The target is a putative cell surface hydrolase from Lactobacillaceae.

Target sequence: MGNYKKAGEWAKNVVVLLQKHFKFSSVNFVGHSMGNMAINYYIMDYAGKKGLPKVNKVVDIAGHFNGILGMNDEPNKMKLNASGKPNKMDKDYKQLLKLRKVYPTKTSVLNIYGDKGDGTHSDGRVSNASSKSLKYLVSDRAKSYQEKKITGKMAQHSKLHENKQVDKLLINFLWKK

Starting binder: LKLLRDADRIVIAFTTDAAVARRLERIFRGQPNALLAVPYLDARGESTVTVIDTRLGREYRFRVN

Co-folded model of the target and the binder:
Amino acid sequence: MGNYKKAGEWAKNVVVLLQKHFKFSSVNFVGHSMGNMAINYYIMDYAGKKGLPKVNKVVDIAGHFNGILGMNDEPNKMKLNASGKPNKMDKDYKQLLKLRKVYPTKTSVLNIYGDKGDGTHSDGRVSNASSKSLKYLVSDRAKSYQEKKITGKMAQHSKLHENKQVDKLLINFLWKK
Amino acid sequence: LKLLRDADRIVIAFTTDAAVARRLERIFRGQPNALLAVPYLDARGESTVTVIDTRLGREYRFRVN
């Protein structure tokens, strides 16, 4: 839809700017919602290029890799096979398939998504299947891939970060070696 | 800058939700020797990055081209 390739380029410009002011050999990412598209397009198009830092850890929160409810997805419609491959792929997901060939092999991934428990299997904006479809894109190449479903009142799309369980996951994942 | 940073603690947080950004900032301020970068893109296409450096107790703001 929008130009997620431009979002990835923006993420590259951010990385390059930070390299001018700080010294680091690797970078960690945390994405929420559309921010996950910026991160993963950056990884697809730029992360393997010389002069850019290694990608160490990626946390994807509420990622809409294969669609958004009320736009190009519907509750309980998307099916994933055992590898996380969706039965139908939207335009952006088809672009992201390149990750299966280029995802950095030293990158560790944590995929966090919410289930409101209202029968939609979603966080109210993003179906669990859309978020879980990340597995097919990255898990064959990534150093590690973990999923974490958050349930209850704090599982809503915008409220996942108000959940202390999510705080603990972030601290443990980002600060563990 | 020639200041050394622990590379495995620089985190770039991509979010369009200010509440999410503020929550991450609070988490990071509780961690020693951490760098958190929060990029922002406004409606006019202007982009900035706020960087929180818990080692030095400093905050920086840069324009992104």

All structures and binding outcomes here are computed predictions, not measurements.

Round 1 makes Y60F and R63V in the binder's fourth strand. Tyr60 rests on target Phe22, while Arg63 only grazes target Leu17. With both applied, binding is predicted to weaken, so the starting binder remains the parent. The new residues keep the same partners, though binder Val49 loses target Leu17. These small shifts do not clearly explain the decline.

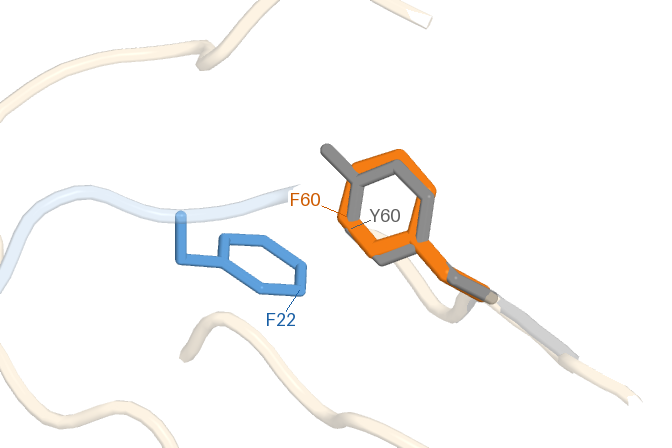
Y60F beside target Phe22, with the old side chain gray, the new one orange and target residues blue. Only one of the repeated predictions is pictured each time, with dashes for its possible hydrogen bonds; the text follows the consensus of the predictions, so the two can differ.

Round 2 pairs L24F in the binder's helix with L36N in its second strand. Leu24 touches target Val30, and Leu36 has no steady partner. Predicted affinity improves, and this variant becomes the parent. Phe24 reaches target His32 as well as Val30, Asn36 brushes target Trp175, and binder Ile10 gains a backbone hydrogen bond with target Ser26. The ring plausibly fills the space beside the target's strand better, although neither substitution is tested alone.

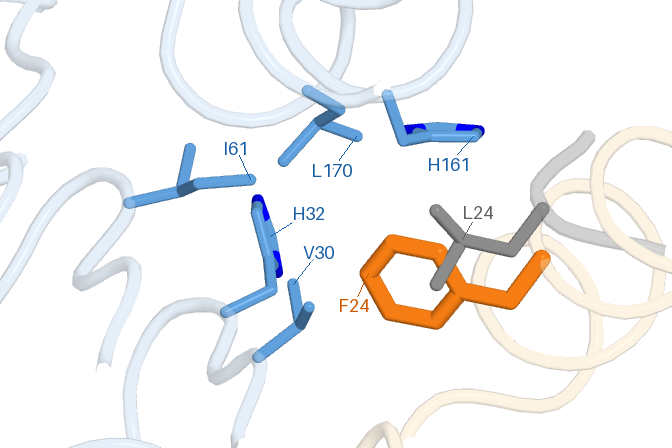
L24F with target Val30, His32, Ile61, His161 and Leu170.

Round 3 tries D6W and I12K. Asp6 lies in a loop without steady contact. Ile12, in the first strand, pairs its backbone with target Asn28 and Val30 and sets its side chain against Leu18, Val27 and Phe29. The variant is predicted to bind far worse and is dropped. Trp6 finds target Lys23 and Ser25, while Lys12 keeps the pairing but sits among target Val15, Leu18 and Phe29. Burying a charge there is the likely cost.

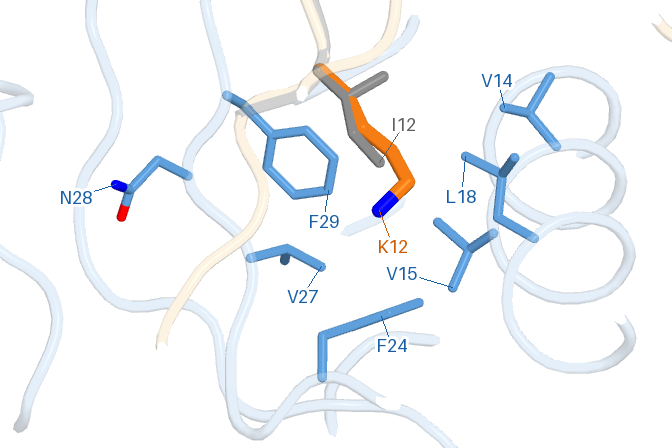
I12K with target Val15, Leu18, Val27 and Phe29.

Round 4 combines I12M, at that same hydrophobic site, with L41F, where the second strand meets target Trp10. The substitutions are about neutral for predicted affinity, and the parent stays. Met12 retains isoleucine's partners and adds target Val15 and Phe24, while Phe41 touches target Met1 and Trp10. Position 12 seems to accept another shape if it remains nonpolar.

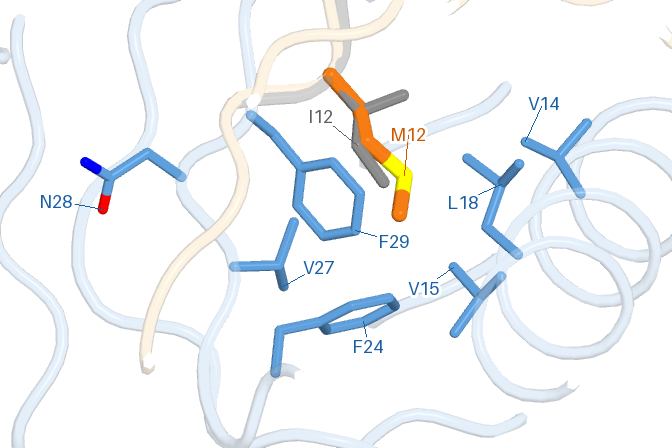
I12M with target Val15, Leu18, Phe24, Val27 and Phe29.

Round 5 changes the first strand with R9F and I10M. Arg9 skims the target around Ser26 and Asn28, and Ile10 lies against target Phe24 and Val27. This variant is expected to bind about as tightly as the parent, which is kept. Phe9 reaches target Trp175, and Met10 trades Val27 for Leu18 with its backbone bonds intact. One nonpolar contact apparently stands in for another.

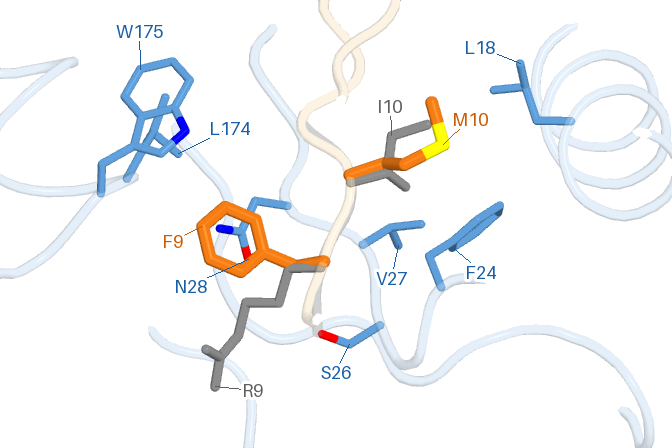
R9F and I10M with target Leu18, Phe24, Val27 and Trp175.

Round 6 introduces V11F and R63N. Val11 meets target Asn28 and Trp175 from the first strand, and Arg63 has only its glancing contact with target Leu17. The binder ends up with much the same modelled affinity, and neither substitution is retained. Phe11 adds target Leu174, while Asn63 remains marginal. There seems to be room for a ring at 11, but no evident reward.

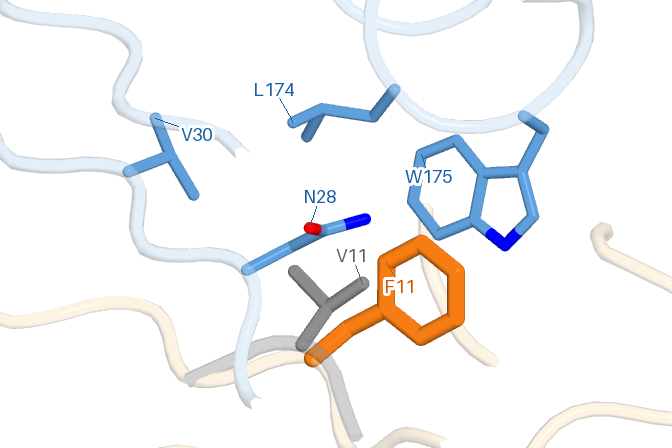
V11F with target Asn28, Val30, Leu174 and Trp175.

Round 7 makes F24W, F28M, L41I and V49K. From the helix, Phe24 contacts target Val30 and His32, and Phe28 contacts Trp175. From the sheet, Leu41 touches target Trp10 and Val49 touches Leu18. With these applied, binding should weaken sharply, so the parent stands. Met28 and Ile41 keep their partners, Trp24 adds target Gly31, and binder Phe14 loses its backbone bond with target His32. Lys49 lies against target Val14 and Leu17. Crowding at 24 or charge on a nonpolar surface could be responsible.

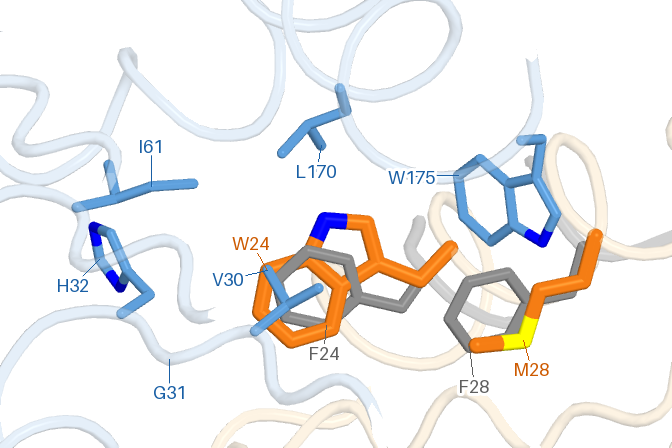
F24W and F28M with target Val30, Gly31, His32 and Trp175.

Round 8 brings D8H, I10Y, F14I and N65H. Loop residue Asp8 bonds to the backbone of target Ser26, as does Ile10, and terminal Asn65 grazes target Asn13. Phe14, in the first strand, nestles among target Trp10, Ala11, Val14, Phe29, Gly35 and Ile39. Predicted affinity is severely compromised, and the variant is set aside. His8 and Tyr10 both lose the Ser26 bonds, Ile14 loses target Ala11 and Val14, and His65 has no steady contact. Shorter strand pairing and an underfilled pocket may both contribute.

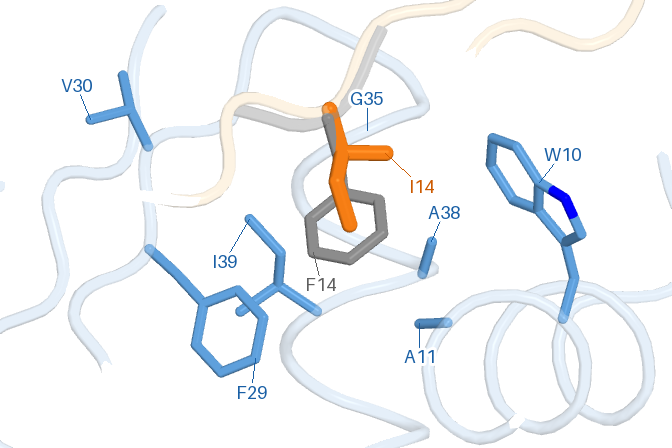
F14I with target Trp10, Ala11, Phe29, Gly35 and Ile39.

Round 9 applies F14T in that pocket and L35V in the second strand, where Leu35 leans on target Phe22. The modelled interface binds worse, leaving the parent in place. Val35 keeps its partner. Thr14 gains a hydrogen bond to the backbone of target Gly35 but gives up Ala11, Val14, Phe29 and the backbone bond with His32. A small polar residue probably cannot replace the buried ring.

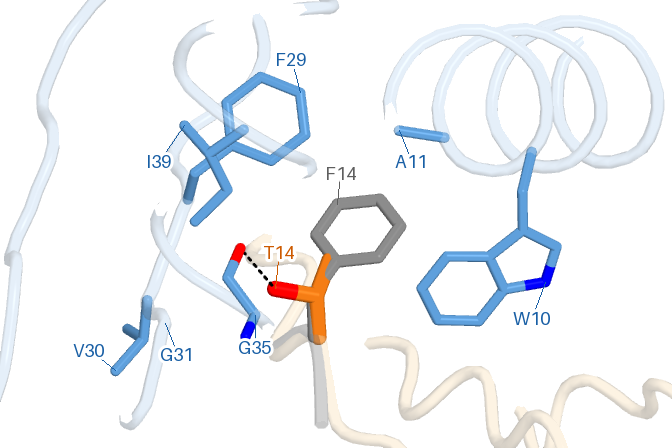
F14T with target Trp10, Phe29, Gly35 and Ile39.

Round 10 tests T16D and N36V. Loop residue Thr16 lightly touches target Met34, as Asn36 does target Trp175. The substitutions leave predicted affinity essentially unchanged and are not carried forward. Both new residues settle more firmly against those partners. Since asparagine appears dispensable at 36, Phe24 is the likelier source of the gain in round 2.

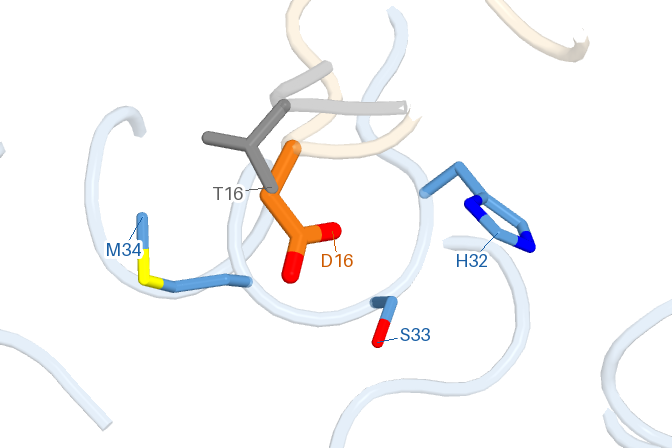
T16D with target His32, Ser33 and Met34.

Round 11 makes I27T in the helix and Q31L in the following loop. Ile27 touches target Asp167, and Gln31 touches target Ile171 and Trp175. The variant is predicted to bind about as tightly as the parent, which stays. Thr27 nearly loses contact, Leu31 keeps both partners, and binder Arg23 loses its hydrogen bond to the backbone of target His161. This edge appears tolerant, unless the two effects cancel.

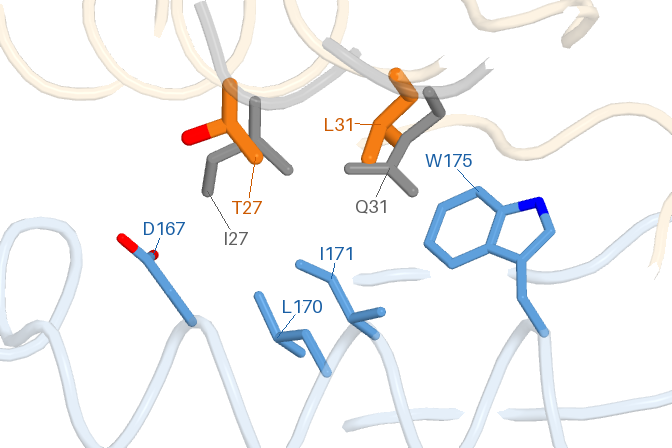
I27T and Q31L with target Asp167, Leu170, Ile171 and Trp175.

Round 12 combines A13L, F14V, F24L and P39F. Ala13 grazes target Val30, Phe14 fills its pocket, Phe24 covers target Val30 and His32, and Pro39, in the second strand, meets target Trp10 and Val14. The binder ends up with weaker predicted binding, and all four are discarded. Leu13 now contacts target Val30 and Phe39 adds Ala11. However, the side chain at 14 keeps only target Gly35 and Ile39, and Leu24 merely brushes Leu170. Losing both original rings probably outweighs the additions.

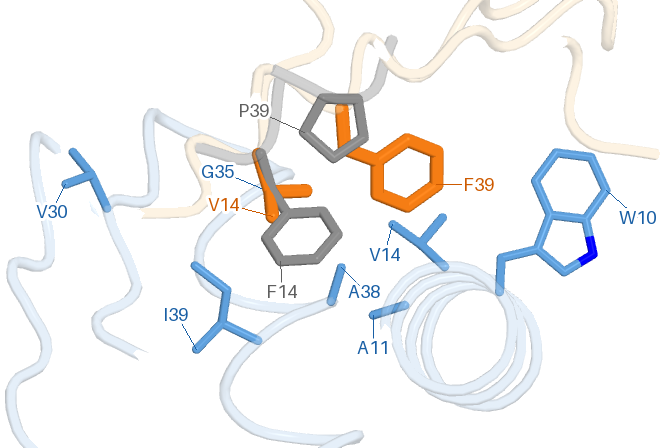
F14V and P39F with target Trp10, Ala11, Val14, Gly35 and Ile39.

Round 13 makes L3P, R9V, P39A and R55L. Loop residues Leu3 and Arg55 have no steady partners, Arg9 skims the target's strand, and Pro39 touches target Trp10 and Val14. With these applied, binding should strengthen, and the variant becomes the parent. Pro3 lies against target Phe22 and Lys23, and binder Leu4 gains a backbone bond with target His21. Val9 contacts target Val27, Ala39 keeps proline's partners, and Leu55 stays clear. A better seated N-terminus and residues more suited to strands may both help, but no substitution is isolated.

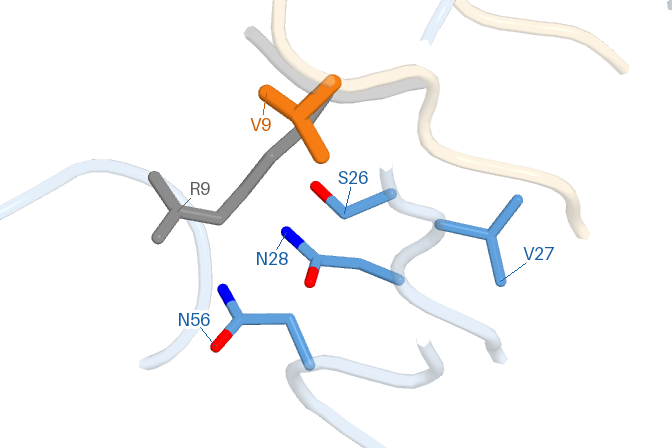
R9V with target Ser26, Val27, Asn28 and Asn56.

Round 14 tries D8T, A19S, A39K and Y60W. Asp8 hydrogen-bonds with target Ser25 and Ser26, and Ala19, in the helix, grazes target His161. Ala39 touches target Trp10 and Val14, and Tyr60 touches Phe22. Predicted affinity falls steeply, so the parent is retained. Thr8 and Trp60 preserve their contacts and Ser19 has no steady one, but Lys39, Phe14 and Ser47 of the binder all lose target Trp10. A long, charged side chain at 39 plausibly disrupts that cluster.

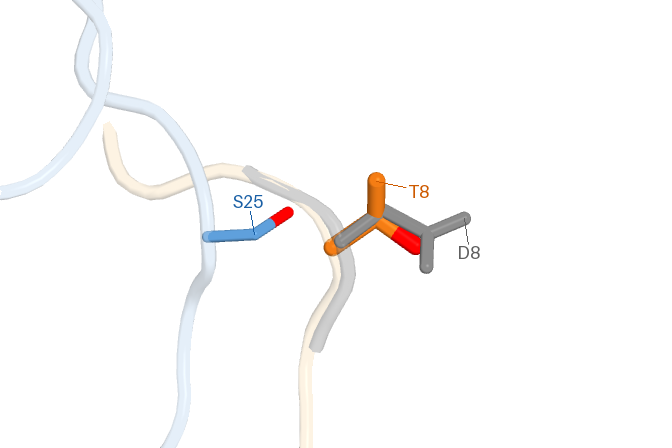
D8T beside target Ser25.

Round 15 pairs I12H with V20K. Ile12 sits against target Leu18 and Phe29, and Val20, in the helix, against target His32 and His161. The interface is predicted to bind far worse, and the variant is dropped. Lys20 keeps both histidines, while His12 adds target Val15, Phe24 and Val27. Methionine reached those residues without evident penalty, so burying a polar group is the likely problem, though Lys20 may contribute.

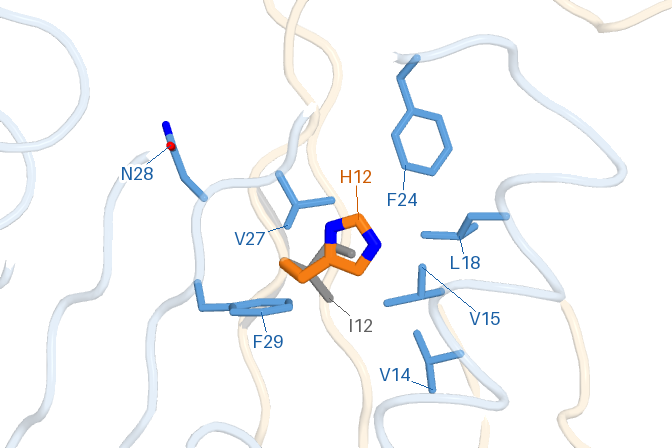
I12H with target Val15, Leu18, Phe24, Val27 and Phe29.

The best design is the round 13 variant, carrying L3P, R9V, L24F, L36N, P39A and R55L. It has a confidently modelled interface and is predicted to bind far better than the start.

Final binder: LKPLRDADVIVIAFTTDAAVARRFERIFRGQPNALNAVAYLDARGESTVTVIDTLLGREYRFRVN

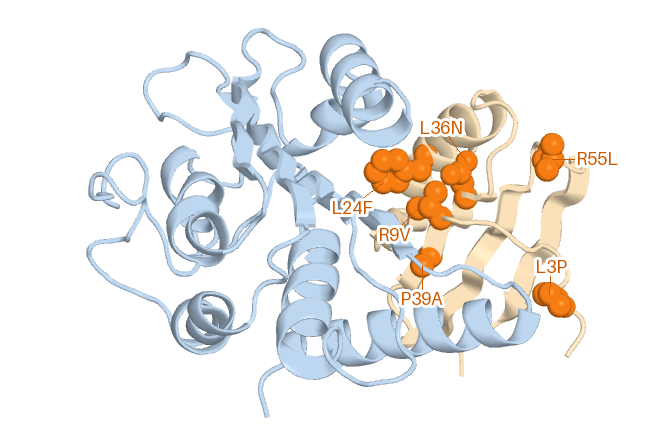
The final complex, with the target pale blue, the binder pale orange and side chains that differ from the start as orange spheres.

The predictions favor a binder whose first strand pairs with target Ser26, Asn28 and Val30, extended by an N-terminal loop along target His21 to Ser25. They favor nonpolar side chains at binder positions 10 and 12, facing the patch around target Leu18, Phe24 and Phe29. Phenylalanine is preferred at 14, between target Trp10 and Ile39, and at 24, over target Val30 and His32. A small residue suits 39, and Arg23 maintains a salt bridge with target Asp167.

Extra hydrophobic contact around target Leu174 and Trp175 brings no clear predicted gain. The substitutions to avoid, inferred from variants with several changes, are polar residues at 12, smaller residues at 14, leucine or tryptophan at 24, and lysine at 39 or 49.